# Changing a minibinder against a DUF4232 protein

An alanine set between two glycines marked this site, in a loop with so little side chain that its backbone lay open to a partner. The target was a DUF4232 domain-containing protein from Pseudonocardiaceae.

Target sequence: MLDGRVEPTDAGAGNRYGKLLVTNTGAGPCTLNGYSGLQLLAADGSQVPTQLERTADPGPSAVTLPPGGTAVANLHWTVVATGDEPVDRPCEPEAPSAAAVPPDETEPMRLNWGLGPVCGGGKIYISAFYAA

Starting minibinder, 72 residues: DREEREKMFKENLEALIENYYRVSSEGKKEVVKRRLVEFMEELREDLKRGKISREMYYYLMNRIFEFFKEIQ

Backbone model:
Amino acid sequence: MLDGRVEPTDAGAGNRYGKLLVTNTGAGPCTLNGYSGLQLLAADGSQVPTQLERTADPGPSAVTLPPGGTAVANLHWTVVATGDEPVDRPCEPEAPSAAAVPPDETEPMRLNWGLGPVCGGGKIYISAFYAA
Amino acid sequence: DREEREKMFKENLEALIENYYRVSSEGKKEVVKRRLVEFMEELREDLKRGKISREMYYYLMNRIFEFFKEIQ
């Protein structure tokens, strides 16, 4: 059983950085290998544009989590408008929440987002999971 | 990570410059210019905190100065 949250870590010059943290809340060990899915959600539960770009910093490796253990994926995105996005108002809808699907899982984890708009049509760079 | 961070600084700056040319209203152009000034202030802070190299800082600042020269 897994529980997820996002922690913002840094910002500057239009960049935003964060970590997706996944904790094993189950009684036994579990293994994560690879990348999470992620979908930003509006207050009414509808989808906010989200496009994941996988990075290799780090790339995939198996992460075994004991009960209470935490895995991390690095996140990064821009708040600078591009393409047809407006320049004088939020570039994309702001999402209060998100749904994440860890590797080899089918059940999404709902989590808070509330980190402002994600410009570039919702493009988020995401690393593979690593141990905290 | 430093290389990726510095790449993103460049990409954000080029997007801001492109935003100036792609909008048609003078009000929107003024918004973009204001954000470029804010970007310069953020670069100064990032240099102070070691988040960008001095070389990258001067490269980006020179690019901004040339842009402002172009649009005068």

The alanine was the target's A13. Two binder helices faced it and reached on to a second target loop, running from V80 to D88, while the first helix also met the target's strand residues D10, Y17, H76 and Y125. Every structure and binding effect described here was predicted by computation, and none was measured. Each mutant was made from, and compared with, the best design so far, called the incumbent.

Mutant 1. R5V replaced an arginine that formed a salt bridge with target D10 and lay against Y17, while E42I replaced a glutamate hydrogen-bonded to the target's A13 backbone. Computed binding fell sharply, and the mutant could not be placed reliably on the target. A branched hydrocarbon may have been a poor neighbor for exposed backbone, but the two changes could not be separated.

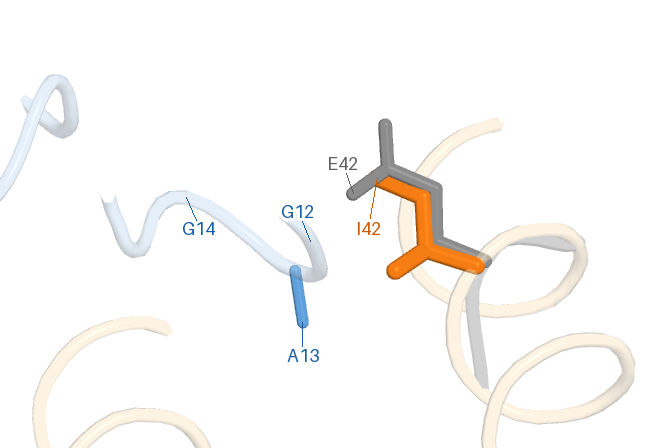
E42I overlaid on the incumbent's pose near target G12, A13 and G14, with the old side chain gray, the new one orange and target residues blue. Dashes in these pictures mark polar contacts in a single prediction; a bond that most other predictions lack is treated as absent in the text.

Mutant 2. N12G came with K28L. Binder N12 had hydrogen-bonded to target N15, T78 and the A13 backbone, and binder K28 had rested on target V87 and D88. Computed binding went far down, leaving no trustworthy pose. Glycine may have loosened the helix here, or leucine may have been ill suited to the acidic D88.

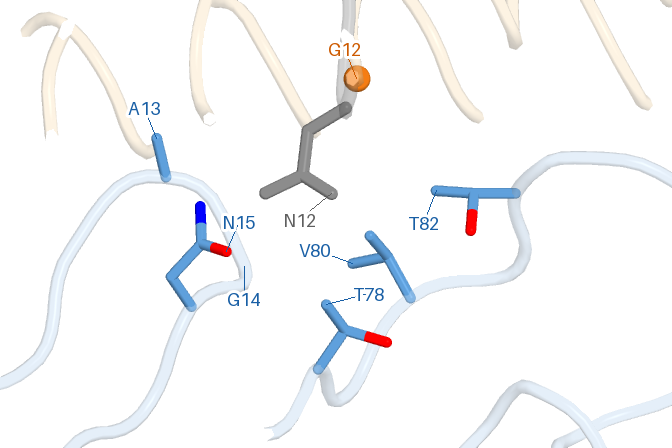
N12G with target A13, G14, N15, T78, V80 and T82.

Mutant 3. R22F and E42F put aromatic rings in place of two side chains that hydrogen-bonded to target backbone, the arginine at G83 and E85 and the glutamate at A13. A large drop in computed binding followed, and the arrangement of the complex became uncertain. Phenylalanine can make neither side chain's hydrogen bonds, a plausible cost at either position.

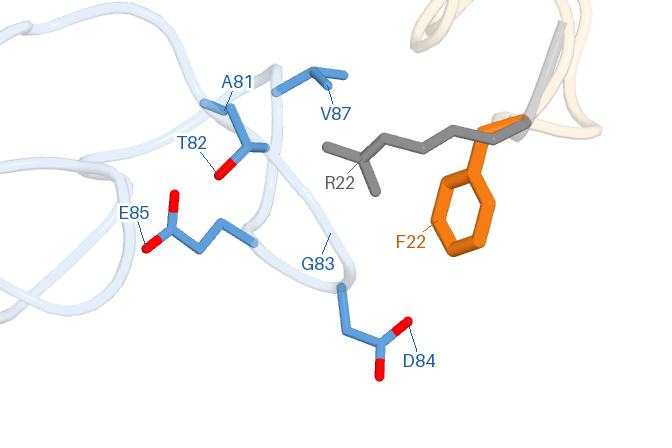
R22F overlaid on the incumbent's pose, beside target A81 to E85 and V87.

Mutant 4. E4I changed a first-helix glutamate that had no steady partner on the target. Computed binding stayed about level, and the change was not kept. The isoleucine only grazed target H76 and Y125, probably burying too little surface to matter. New contacts from binder D1 to target D57, and from binder M8 to target W77 and T78, brought no evident benefit.

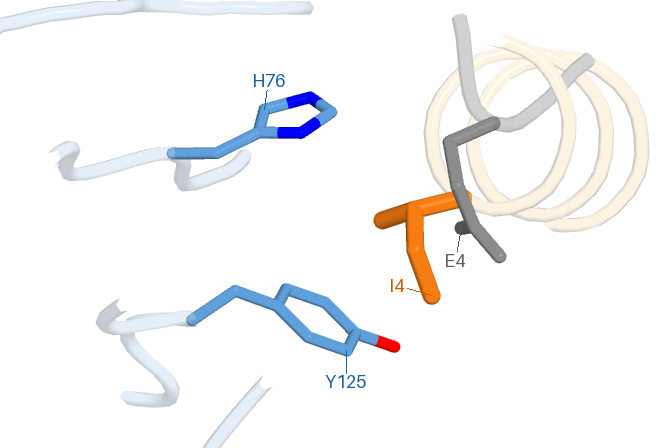
E4I with target H76 and Y125.

Mutant 5. M8L altered a methionine lying against target H76 and Y125, and K28H altered the lysine beside target V87 and D88. Computed binding went down. The leucine touched target Y17 and H76 but no longer Y125, while the histidine kept both neighbors and added a hydrogen bond to D88. Leucine's branching or the loss of lysine's charge may have outweighed that bond.

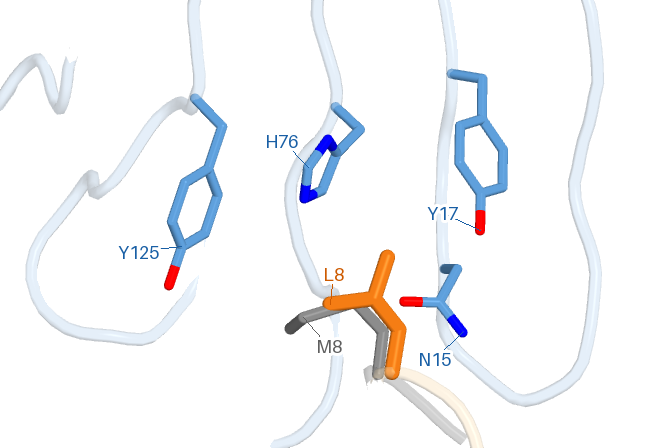
M8L with target N15, Y17, H76 and Y125.

Mutant 6. F39M exchanged a second-helix ring that sat against target A13 for a flexible chain. This single change sent computed binding steeply down, with no dependable pose to inspect. The ring probably supplied a broad, firm surface for the alanine's methyl group, and it may also have braced the binder's helices.

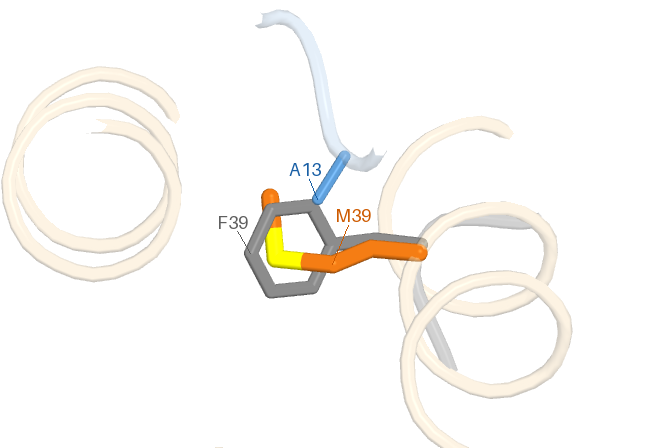
F39M overlaid on the incumbent's pose, beside target A13.

Mutant 7. E11V replaced a glutamate that just brushed target Y125, and R22A shortened the arginine that reached the target backbone at G83 and E85. Computed binding dropped heavily, and no clear docking emerged. Losing the arginine's hydrogen bonds seemed the likelier cause, although valine is also a poor helix former.

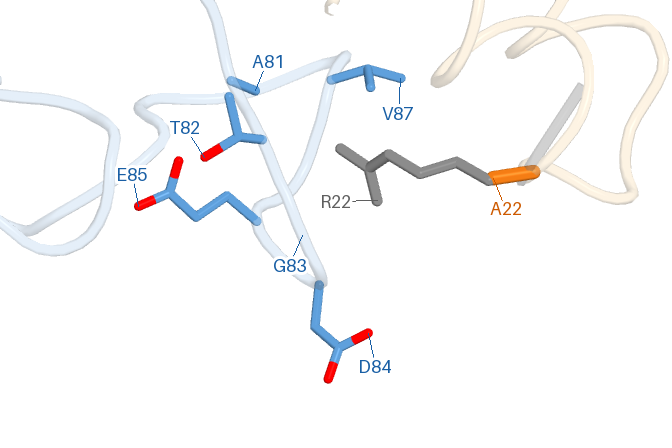
R22A overlaid on the incumbent's pose, near target G83, D84 and E85.

Mutant 8. A15I enlarged a first-helix alanine that lay just within reach of target V80, A81 and T82. The result was lower computed binding, even though the isoleucine now packed against V80 and T82. The contacts alone did not explain this, but the extra bulk may have hindered the helix from settling against the loop.

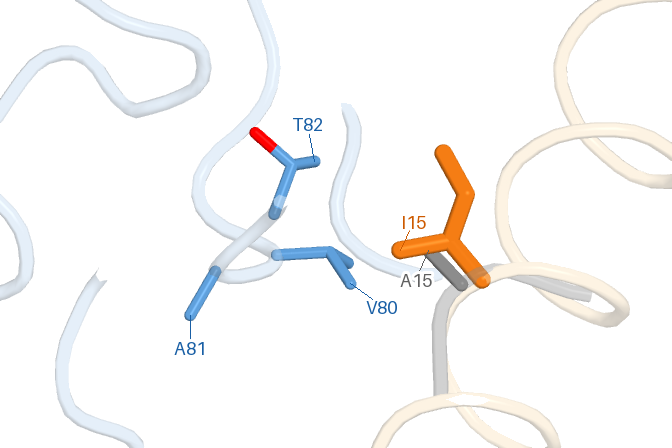
A15I with target V80, A81 and T82.

Mutant 9. M8G removed the side chain that lay on target H76 and Y125, while E42D shortened the acid bonded to the target's A13 backbone. Computed binding went up, and this mutant replaced the starting design as the incumbent. The glycine only skimmed target N15 and H76. The aspartate kept the backbone bond and added contact with target G12, and binder E4 gained a hydrogen bond to target H76. Smaller residues may have allowed a closer fit, though neither change could be credited alone.

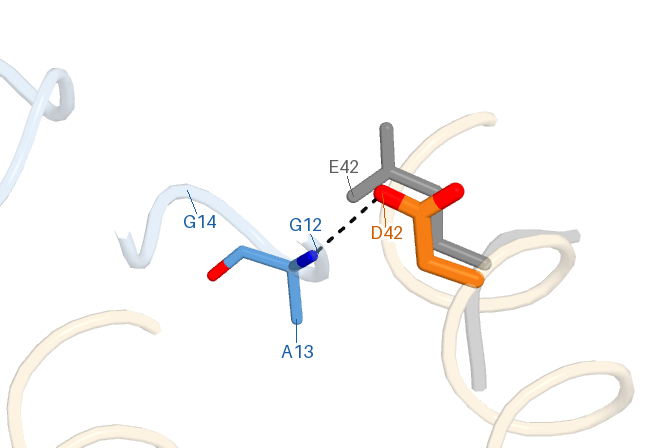
E42D with target G12, A13 and G14.

Mutant 10. R49H changed a second-helix arginine that made no lasting contact with the target. Computed binding hardly moved, so the incumbent stood. The histidine found no steady partner either, suggesting that this position contributed little to the interface.

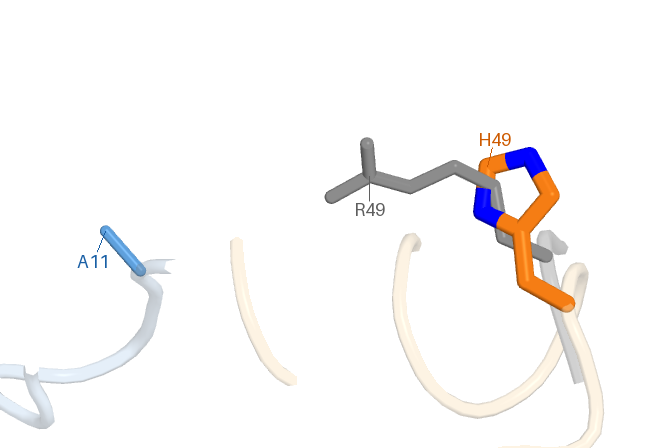
R49H with target A11.

Mutant 11. R5S replaced the arginine that paired with target D10 and leaned on Y17, and K7Q replaced a lysine at the fringe of target Y125. Computed binding was essentially unchanged, and neither change was carried forward. The serine scarcely reached Y17, and the glutamine had no steady contact. Binder N12 picked up target G14, while binder E4 lost its bond to target H76. The salt bridge appeared dispensable here, perhaps because water competes well for exposed charges.

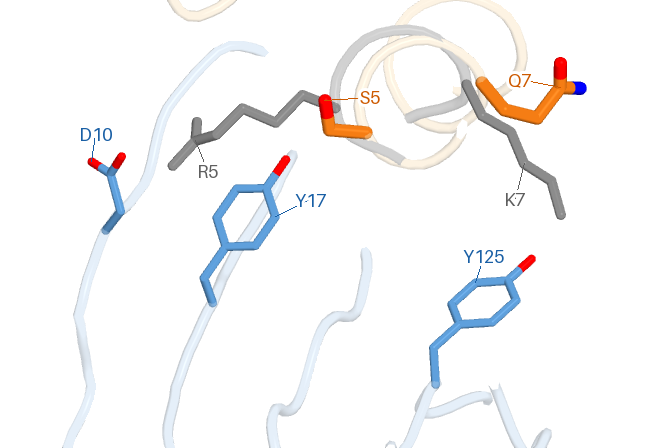
R5S and K7Q with target D10, Y17 and Y125.

Mutant 12. N12A trimmed the asparagine that touched target V80 and hydrogen-bonded to N15, T78 and the A13 backbone. Computed binding rose, and N12A joined M8G and E42D in the incumbent. The alanine sat against target G14. The backbone of binder G8 now bonded to target N15, and binder F9 and L43 reached target G12 and A13, respectively, although binder D42 lost its G12 contact and its bond to A13. A methyl group probably let the surfaces nestle together while supporting the helix better than the glycine of mutant 2.

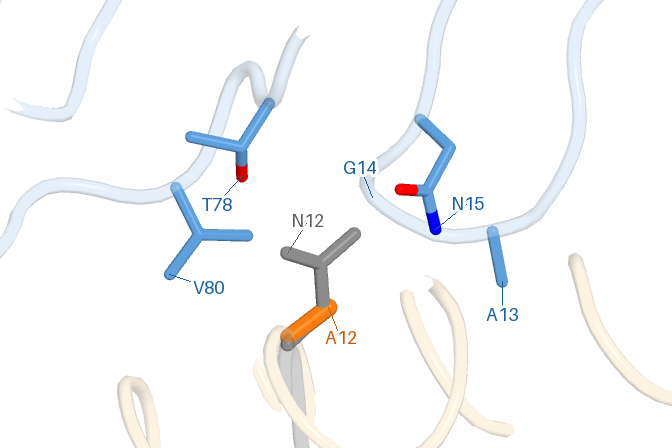
N12A with target A13, G14, N15, T78 and V80.

Mutant 13. N19W replaced an asparagine that bonded to the target's A81 backbone and touched V87, and L43M replaced the leucine now resting on target A13. Computed binding plunged, and the binder's placement was no longer reliable. Tryptophan may have been too large for the space beside the loop, though the methionine could have contributed.

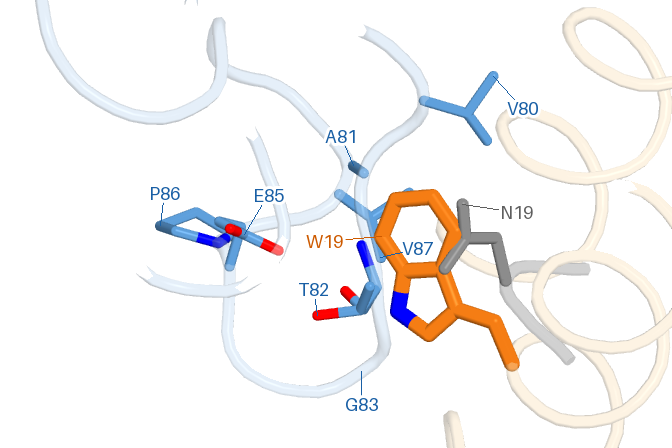
N19W with target residues including V80, A81, G83 and V87.

Mutant 14. N19A and R22K changed two residues that hydrogen-bonded to the backbone of the target's second loop, the asparagine at A81 and the arginine at G83 and E85. Computed binding declined. The alanine made only glancing contact with target V87, as did the lysine with G83. Binder V31 gained target V87, while binder K28 lost target D88. Keeping a positive charge had not preserved the backbone bonds, whose loss at either position probably explained the decline.

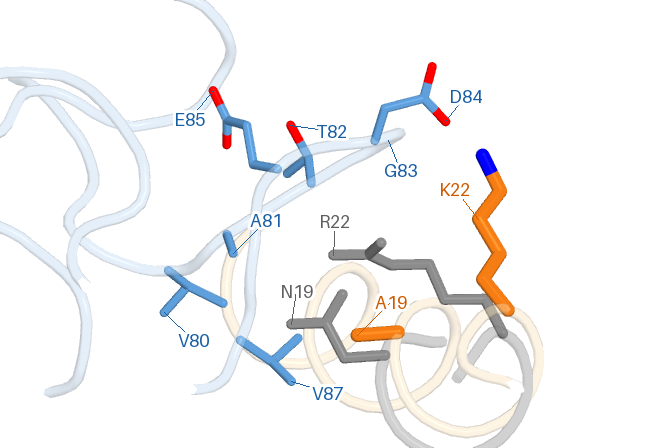
N19A and R22K with target V80 to E85 and V87.

Mutant 15. R5L and R22N replaced two arginines, the first beside target D10 and Y17, the second against target G83, D84 and E85. Computed binding went down by a wide margin. The leucine kept only Y17, the asparagine had no steady contact, and binder E4 and E11 lost their bonds to target H76 and Y125. Since mutant 11 had tolerated losing R5, suspicion fell mainly on the shorter reach at position 22, though that change was not tested alone.

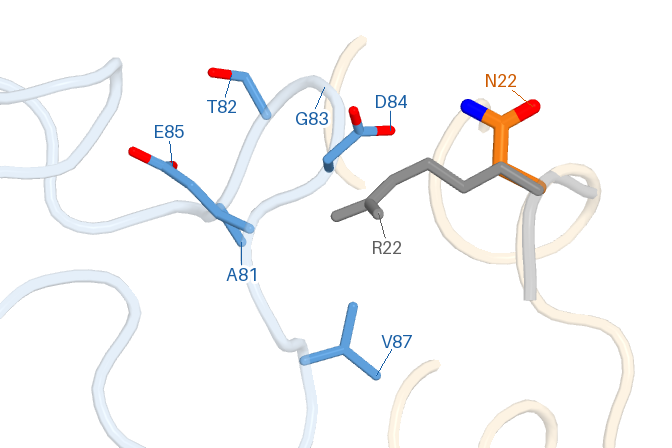
R22N with target A81 to E85 and V87.

Mutant 16. D1N neutralized the side chain of the binder's first residue, which touched target D57 and bonded to it through the backbone despite their like charges. Computed binding held roughly steady, and the incumbent remained. The asparagine still touched and hydrogen-bonded to D57. Any repulsion had probably been mild at this end of the chain.

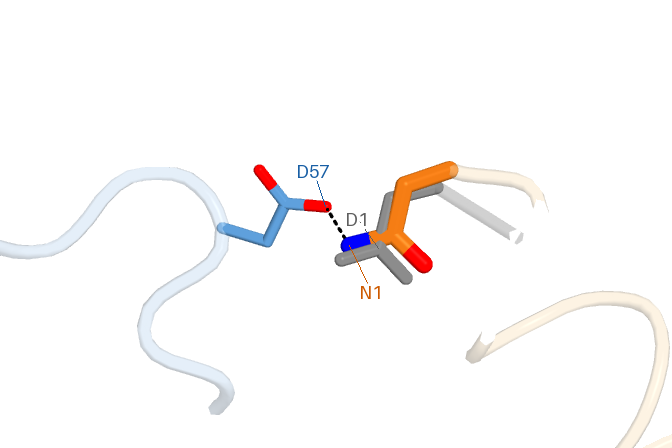
D1N with target D57.

The best design overall was mutant 12, which carried M8G, N12A and E42D. Its computed binding exceeded that of the starting design, and its interface was predicted with confidence.

Final sequence: DREEREKGFKEALEALIENYYRVSSEGKKEVVKRRLVEFMEDLREDLKRGKISREMYYYLMNRIFEFFKEIQ

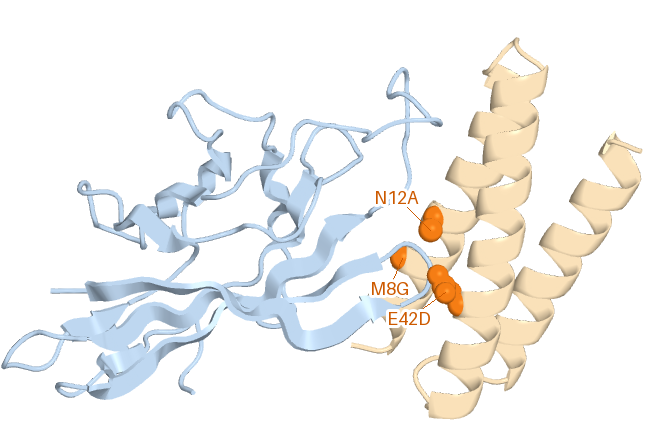
The final complex, with the target pale blue, the binder pale orange and the side chains that differ from the start as orange spheres.

Around the target's A13 loop, the predictions favored small binder residues beside firm hydrophobic ones. Single changes supported alanine over asparagine at binder position 12 and phenylalanine over methionine at 39, with F9 and L43 completing the packing. Glycine at 8 and aspartate at 42 were favored as a pair. At the target's second loop, the predictions favored binder N19 and R22, polar side chains able to reach its backbone, along with a small A15. Binder L16 covered target V80, while binder V23, K28, V31 and V32 gathered around target V87 and D88.

Predicted binding was largely indifferent to the changes tried at binder positions 1, 4, 7 and 49, and it tolerated serine at 5. It argued against bulk at 15 and against giving up the ring at 39. With less certainty, because the changes came in pairs, it also argued against replacing N19, R22 or K28, and against glycine at 12 or a hydrophobic side chain at 42.